# Designing a minibinder against a bacterial CdiI immunity protein domain

The target is a bacterial CdiI immunity protein domain-containing protein.

Target sequence: MTIPDHLRRHSTRQAIDALAARFDLPNHPGMQDWEWEVADPSRLDEFIAAYEAGGLSEDERFTLMETIIQSFEDGDQAPERDPRWAHVLGLLDRNVGLHGPSIWYWSAPENDARRETFRVSLTIRDVLAKHRAWLQR

Starting binder sequence: MREKLIRLARIIGVKGLFVIYNDLKEKKSPEAEELLVDLFDAHKLARQPGASEEARREFDEAQEKFVDAKLDLEEFRKRVKEVAEKIEA

This is the structural model for those sequences.
Amino acid sequence: MTIPDHLRRHSTRQAIDALAARFDLPNHPGMQDWEWEVADPSRLDEFIAAYEAGGLSEDERFTLMETIIQSFEDGDQAPERDPRWAHVLGLLDRNVGLHGPSIWYWSAPENDARRETFRVSLTIRDVLAKHRAWLQR
Amino acid sequence: MREKLIRLARIIGVKGLFVIYNDLKEKKSPEAEELLVDLFDAHKLARQPGASEEARREFDEAQEKFVDAKLDLEEFRKRVKEVAEKIEA
Repeated sequence: MTIPDHLRRHSTRQAIDALAARFDLPNHPGMQDWEWEVADPSRLDEFIAAYEAGGLSEDERFTLMETIIQSFEDGDQAPERDPRWAHVLGLLDRNVGLHGPSIWYWSAPENDARRETFRVSLTIRDVLAKHRAWLQR
Repeated sequence: MREKLIRLARIIGVKGLFVIYNDLKEKKSPEAEELLVDLFDAHKLARQPGASEEARREFDEAQEKFVDAKLDLEEFRKRVKEVAEKIEA
């Protein structure tokens, strides 16, 4: 088991329920990976606007960001070709205390000996490198 | 009984086991908390692209270890069954 304690964070049931109600998203007991399963590239503007509008708890912001990142991962184009992705990378960069776990996870840290990564990994690794001291502590 | 309980635990998943664990009267021991952390970590790592068969095996083992740690507790067995029935309903 290899996730460092300060990089471990999971979506809470309370945040999931609040976001599902807010966005009218499916919310069934059998959804193991809710925040990733409800990703929707067509709703990225809505998700990002809600993140930035304020009023979300830290758990809700963490969970919604996971949905946002997965939405870029699922999208038709490479994330780096979408200007909104650069904006989201800026949100991650400025909020490492909250999103450090996501920066670490989506960089695909256990896959450094392999070709396969998330599509978002390429640019998230730049954010990881910038914050290496915090993430490796 | 063990095999049936492990199958039910797989139906309810990691988040379902977490909810059940938090509701148990005999809940917090250092060993059980470590097993739950191990289970969450193994789940996230097994999800990554190109995750090895070893990573998937470690997830299966972590789930079994958590179930084994609570196997003798009647409250745990009852709640796992209840949640699994709701999911299958």

Every structure and binding effect described here is computed rather than measured.

## 1. D41E and V83I

In the starting binder, Asp41 on helix 3 rests against target Ile3 and forms a salt bridge with target Arg8, while Val83 on helix 5 has no steady partner. The mutant comes out behind in the prediction, so the start remains the working design. It cannot be docked reliably, and the loss cannot be assigned to either substitution.

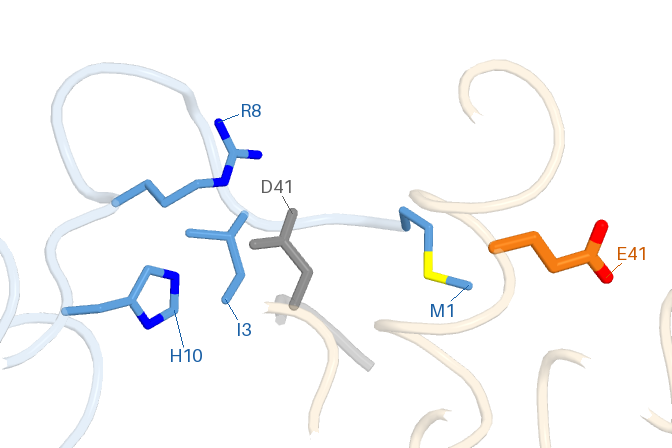
D41E overlaid on the earlier pose, with the old side chain gray, the new one orange, and target Met1, Ile3, Arg8 and His10 blue. Here and below, any dashes link polar atoms that lie close in one sampled model; the description keeps to bonds found in a majority of the models.

## 2. D41Q and P49F

Binder Asp41 loses the charge that pairs with target Arg8, and loop residue Pro49, which lies against target Glu116, Thr117 and Phe118, becomes aromatic. The calculation strongly disfavors the pair and finds no dependable binding mode. A lost salt bridge or a loosened loop could be responsible.

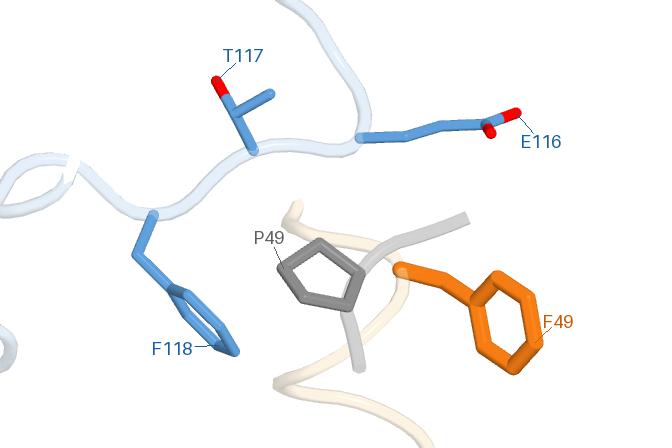
P49F with target Glu116, Thr117 and Phe118.

## 3. A42F and K44F

On binder helix 3, Ala42 makes no lasting contact, whereas Lys44 touches target His10, Trp36 and Tyr105 and hydrogen-bonds to the Arg9 backbone and, through its own backbone, to Tyr105. These substitutions are predicted to destabilize the complex greatly. The new contacts are uncertain, but two rigid rings may fit poorly where a small alanine and a flexible lysine sat.

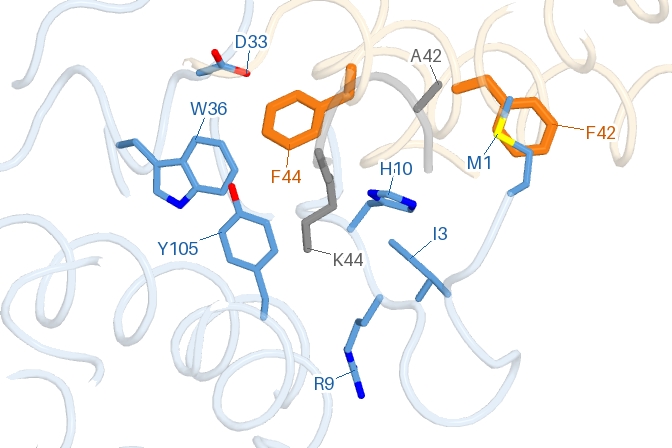
K44F and A42F overlaid on the earlier pose, near target Arg9, His10, Trp36 and Tyr105.

## 4. K15Y and V19Y

Both positions lie on binder helix 2, where Lys15 forms a salt bridge with target Glu35 and Val19 has no regular partner. The mutant comes out ahead in the prediction and becomes the working design.

Tyr15 nestles against target Ile16, Met31, Gln32 and Trp34, hydrogen-bonds to Asn27, and shares a backbone hydrogen bond with Gln32. Tyr19 covers target Arg13, Asn27, His28 and Pro29. Elsewhere, binder Ile12, Phe18 and Asp38 engage target Gln32, Arg13 and Arg8 respectively, while binder Val37 and Ile87 ease away from target Arg8 and Pro29. Tyrosine's broad ring and polar tip probably suit this mixed surface well enough to outweigh the lost salt bridge, though neither substitution can be credited alone.

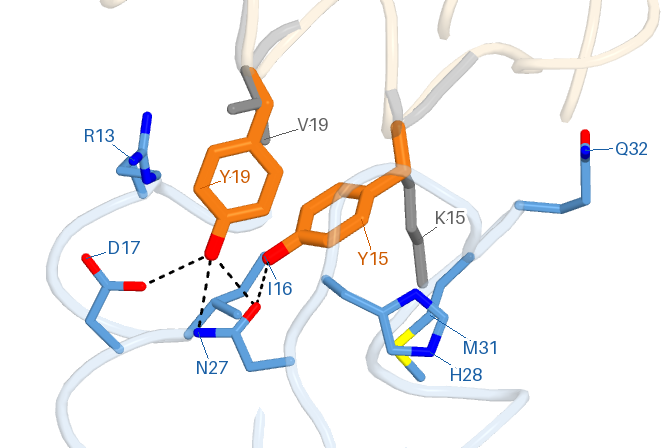
K15Y and V19Y, with the old binder overlaid on the new pose, near target Arg13, Ile16, Asn27, His28, Met31 and Gln32.

## 5. D38E and D41F

Binder Asp38 and Asp41 both pair with target Arg8, and Asp41 also touches target Ile3 and now hydrogen-bonds to His10. This mutant falls far behind in the prediction, with no trustworthy placement. Disturbing both of the arginine's acidic partners at once may be too costly.

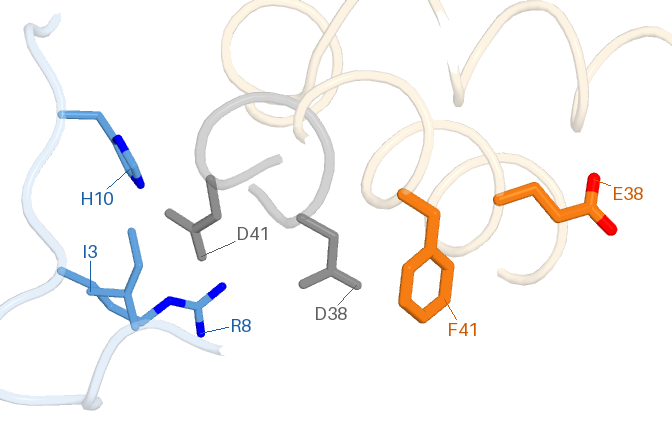
D41F and D38E overlaid on the earlier pose, near target Ile3, Arg8 and His10.

## 6. Y15L and H43Y

Binder Tyr15 fills the patch around target Ile16, Met31 and Trp34, and His43 on helix 3 hydrogen-bonds to target Asp33. The combination is heavily disfavored by the calculation, and its geometry is unresolved. Leucine offers less surface and no hydroxyl for target Asn27, while tyrosine may be too long to replace the histidine.

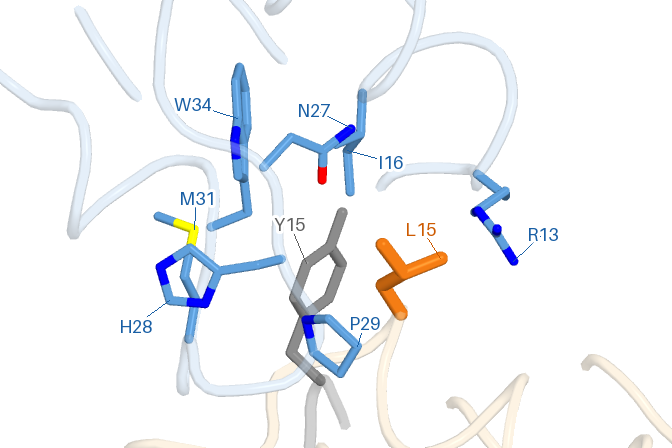
Y15L overlaid on the earlier pose, near target Ile16, Asn27, Met31 and Trp34.

## 7. D41P

This substitution replaces binder Asp41, the partner of target Ile3, Arg8 and His10. It is predicted to destabilize the complex severely, leaving no clear docking arrangement. Proline removes the charge and cannot donate a backbone hydrogen bond, so it probably also distorts helix 3.

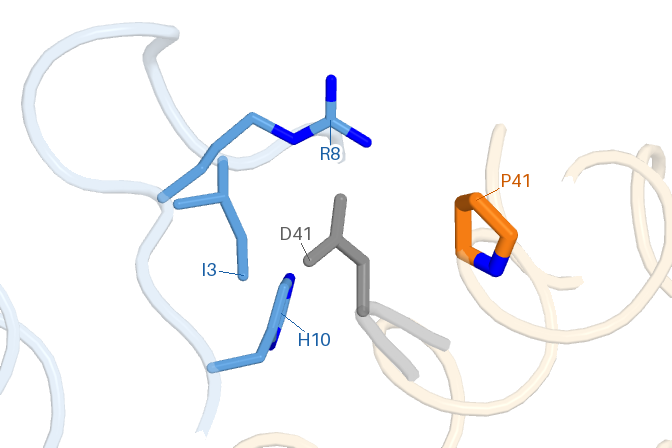
D41P overlaid on the earlier pose, near target Ile3, Arg8 and His10.

## 8. V83I

In the working design, binder Val83 leans on target Pro29. Adding just one carbon puts the mutant far behind in the prediction. No reliable complex emerges to explain this, although the larger side chain might upset how helix 5 sits.

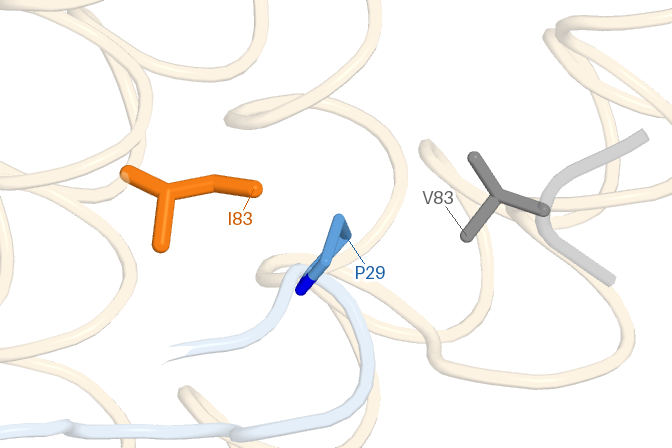
V83I overlaid on the earlier pose, beside target Pro29.

## 9. R47L and Q48E

Binder Arg47, at the end of helix 3, pairs with target Asp33 and lies against Trp36. In the following loop, Gln48 touches target Tyr105 and Phe118 and hydrogen-bonds to the Tyr105 backbone. The calculation disfavors the mutant by a wide margin and cannot settle its position. Leucine cannot form a salt bridge and glutamate lacks glutamine's hydrogen-bond donor, so either change could contribute.

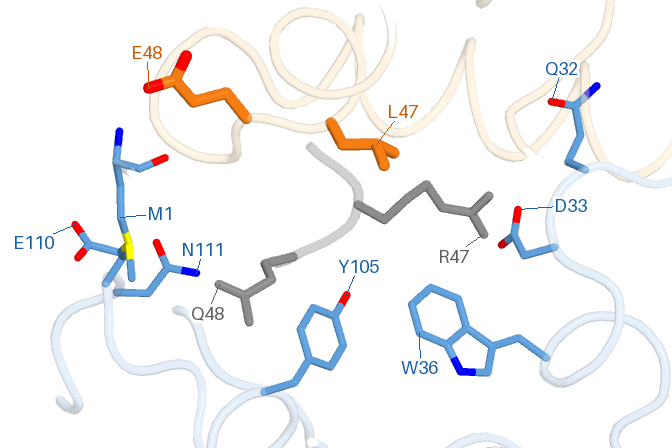
R47L and Q48E overlaid on the earlier pose, near target Asp33, Trp36, Tyr105 and Glu110.

## 10. Y19L and L45Y

Binder Tyr19 spans target Arg13 and Asn27 through Pro29, while Leu45 on helix 3 now meets target Met1, Ile3 and Trp104. A large destabilization of the complex is predicted, without a credible pose. Position 19 may lose useful surface, and position 45 may become too bulky or polar for its greasy surroundings.

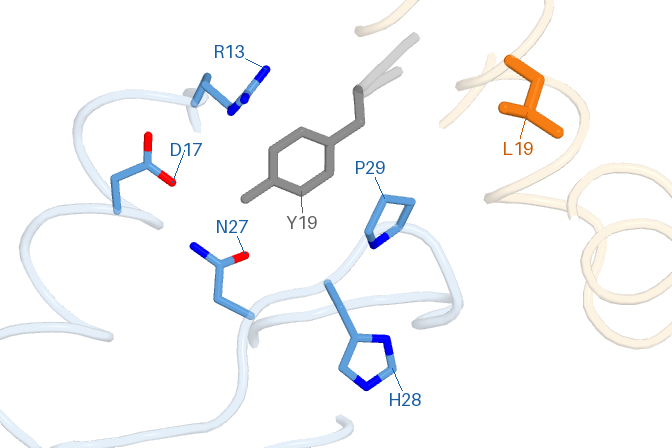
Y19L overlaid on the earlier pose, near target Arg13, Asn27, His28 and Pro29.

## 11. P49V and I87R

Binder Pro49 lies along target Glu116 through Phe118, its backbone hydrogen-bonded to Asn111. Ile87 on binder helix 5 touches target Gly30. In the prediction, the mutant comes out far behind and its contacts are undetermined. Lost loop rigidity and a charge at a close packing site are both plausible causes.

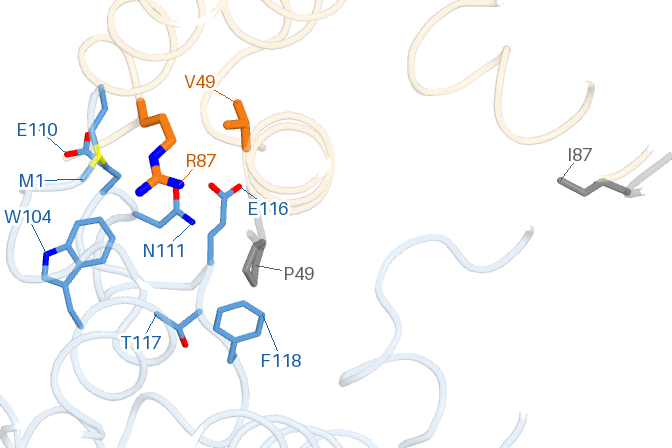
P49V and I87R overlaid on the earlier pose, with target Asn111, Glu116, Thr117 and Phe118.

## 12. I11R and Y19V

Ile11 on binder helix 1 only grazes target Gln32, whereas binder Tyr19 lies across target Arg13, Asn27, His28 and Pro29. The pair is strongly disfavored by the calculation and cannot be placed with confidence. Valine probably cannot reach across the tyrosine's patch, but the new arginine may also matter.

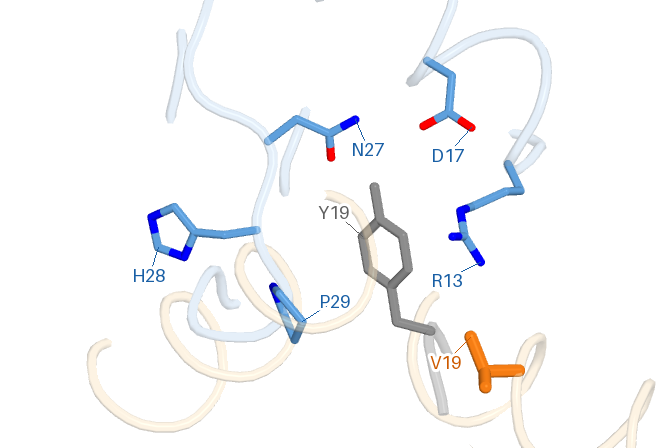
Y19V overlaid on the earlier pose, near target Arg13, Asn27, His28 and Pro29.

## 13. V37L and F40H

On binder helix 3, Val37 brushes target Arg8 and His10, and Phe40 rests on that same histidine. The calculation favors this mutant, and both substitutions join the working design.

Leu37 and His40 both sit against target His10. Binder Glu34 gains a salt bridge with target Arg8, while binder Lys44 loses its hydrogen bond to the target Arg9 backbone. Leucine's longer reach may improve packing while histidine preserves a ring contact, though their effects are not separated.

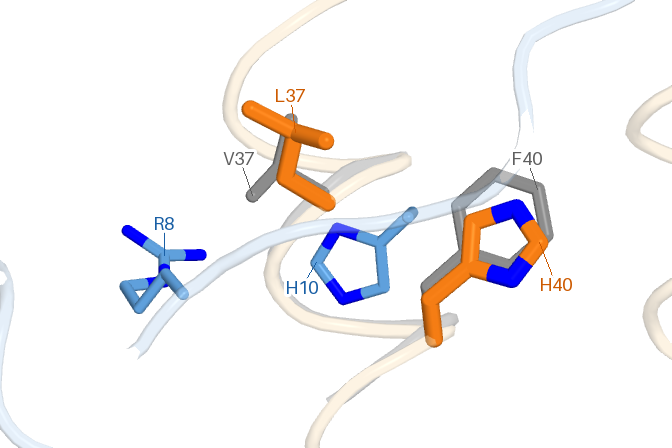
V37L and F40H with target Arg8 and His10.

## 14. D41F and V83I

Binder Asp41 still engages target Ile3, Arg8 and His10, and binder Val83 touches target Pro29. Together the substitutions are predicted to destabilize the complex greatly, and no convincing pose results. V83I was very costly alone in mutant 8, so this says little about phenylalanine at position 41.

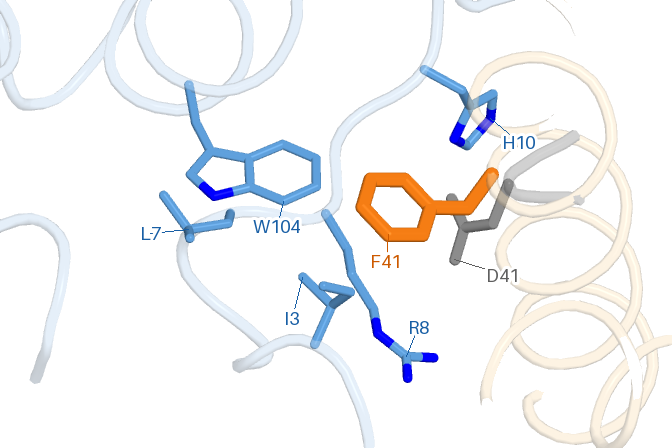
D41F with target Ile3, Leu7, Arg8, His10 and Trp104.

## 15. N22D and D41F

Asn22 on binder helix 2 touches target Arg13, while binder Asp41 holds its contacts with target Ile3, Arg8 and His10. The pair is predicted to stabilize the complex and is carried into the working design.

Asp22 adds a salt bridge with target Arg13, which also gains a hydrogen bond from binder Tyr19. Phe41 lies against target Ile3, Arg8 and Arg9. Unlike in mutant 5, binder Glu34 and Asp38 are already paired with Arg8, which may free position 41 for nonpolar packing. Alternatively, Asp22 may supply the gain while Phe41 is merely tolerated.

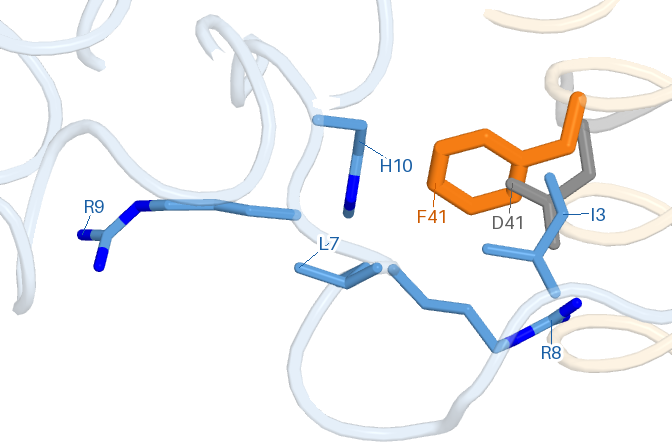
D41F with target Ile3, Leu7, Arg8, Arg9 and His10.

## 16. I20V and V83I

Ile20 on binder helix 2 has no persistent target contact, and binder Val83 meets target Pro29. The prediction puts this mutant far behind. Neither new side chain holds on to the target, binder Ile12 loses its backbone hydrogen bond to target Gln32, and binder Phe18 leaves target Thr12 and Arg13. These distant losses suggest a shift in the binder's internal packing.

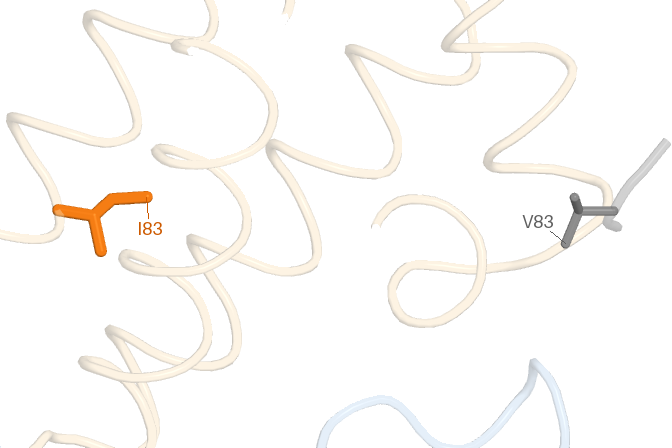
V83I, with the old binder overlaid on the new pose and no target residue near enough to draw.

## 17. K4E and D38E

Lys4 on binder helix 1 has no stable target partner, while binder Asp38 pairs with target Arg8. The mutant comes out about level in the prediction, and the working design is unchanged. Glu4 stays unengaged and Glu38 keeps the salt bridge, although binder Phe18 loses touch with target Thr12 and Arg13. Either acid seems adequate at position 38 here.

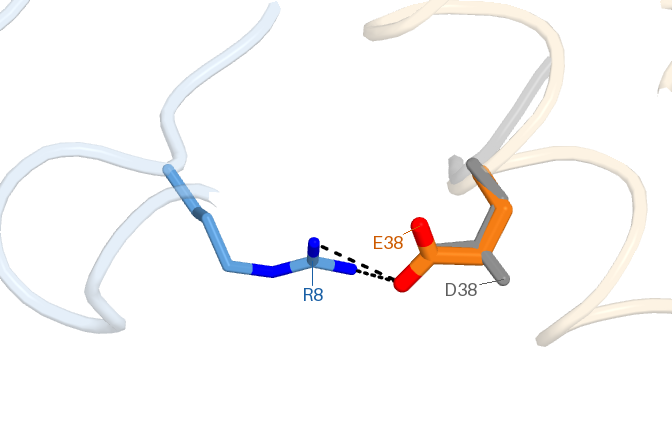
D38E with target Arg8.

## 18. Y15F and Y19M

Besides their broad packing, binder Tyr15 and Tyr19 hydrogen-bond to target Asn27 and Arg13 respectively. Replacing them is disfavored by the calculation.

Phe15 keeps the packing, adds target His28 and makes a backbone hydrogen bond with Gln32, but loses the bond to Asn27. Met19 still touches target Arg13, His28 and Pro29, without the hydrogen bonds or the Asn27 contact. Binder Gly50 gains a backbone hydrogen bond to target Arg114. Since most packing survives, the missing hydroxyls are a likely cause.

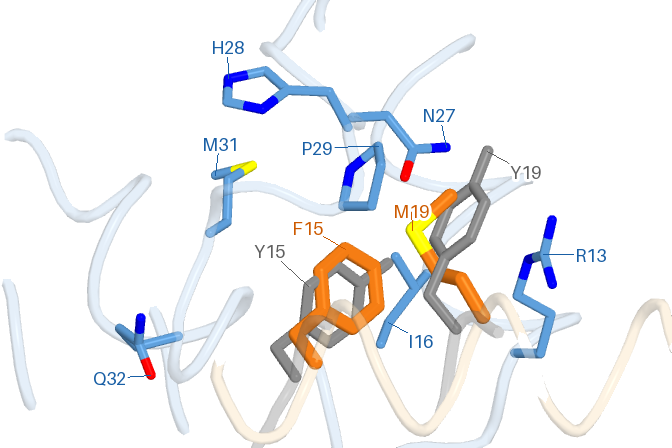
Y15F and Y19M with target Arg13, Ile16, Asn27, His28, Pro29, Met31 and Gln32.

## 19. L73N

Leu73 lies in a binder loop and makes no sustained target contact. The mutant comes out ahead in the prediction and becomes the working design. Asn73 is likewise unengaged, and binder Phe18 loses target Thr12, so the contacts do not explain the gain. Asparagine may simply suit the loop better.

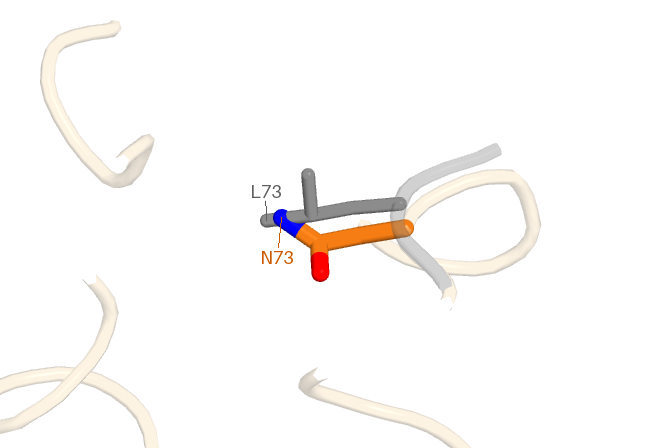
L73N, with no target residue near enough to draw.

## What the predictions favor

The best design is mutant 19, which carries K15Y, V19Y, N22D, V37L, F40H, D41F and L73N. It comes out far ahead of the start in the prediction, with a confidently modelled interface.

Final binder sequence: MREKLIRLARIIGVYGLFYIYDDLKEKKSPEAEELLLDLHFAHKLARQPGASEEARREFDEAQEKFVDAKLDNEEFRKRVKEVAEKIEA

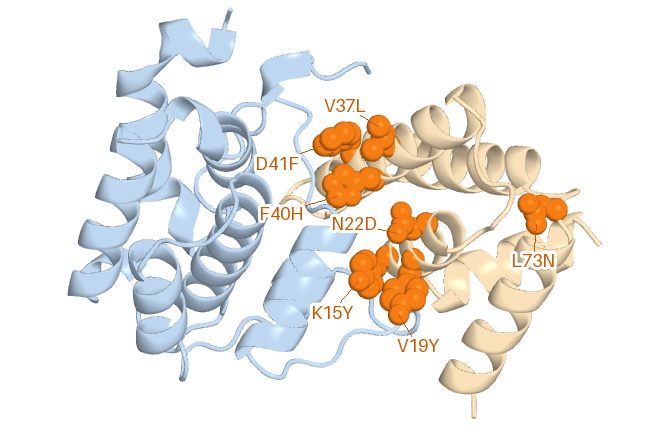
The final complex, with the target pale blue, the binder pale orange and side chains that differ from the start as orange spheres.

On binder helix 2, the predictions favor rings that can also hydrogen-bond. Tyr15 covers target Ile16, Met31, Gln32 and Trp34 while bonding to Asn27, and Tyr19 spans target Arg13 and Asn27 through Pro29. Acids complement the target's arginines: binder Asp22 and Asp23 pair with target Arg13, and binder Glu34 and an acid at position 38 pair with target Arg8.

With those charges matched, helix 3 accommodates Phe41 against target Ile3, Arg8 and Arg9, and places Leu37 and His40 on target His10. Farther along, the favored design keeps binder His43 and Arg47 for target Asp33, a positive Lys44 for target Glu35 and Glu66, and a nonpolar Leu45 for target Met1, Ile3 and Trp104. Binder Gln48 and Pro49 hold the loop against target Tyr105 and Glu116 through Phe118, while binder Val83 and Ile87 meet target Pro29 and Gly30. Most of these positions were changed only in pairs, so their individual needs are inferred.

The predictions argue most directly against proline at binder position 41 and isoleucine at 83, each very costly alone. They also disfavor combinations that replace either helix 2 tyrosine, disturb the contacts from His43 through Pro49, or alter positions 38 and 41 together.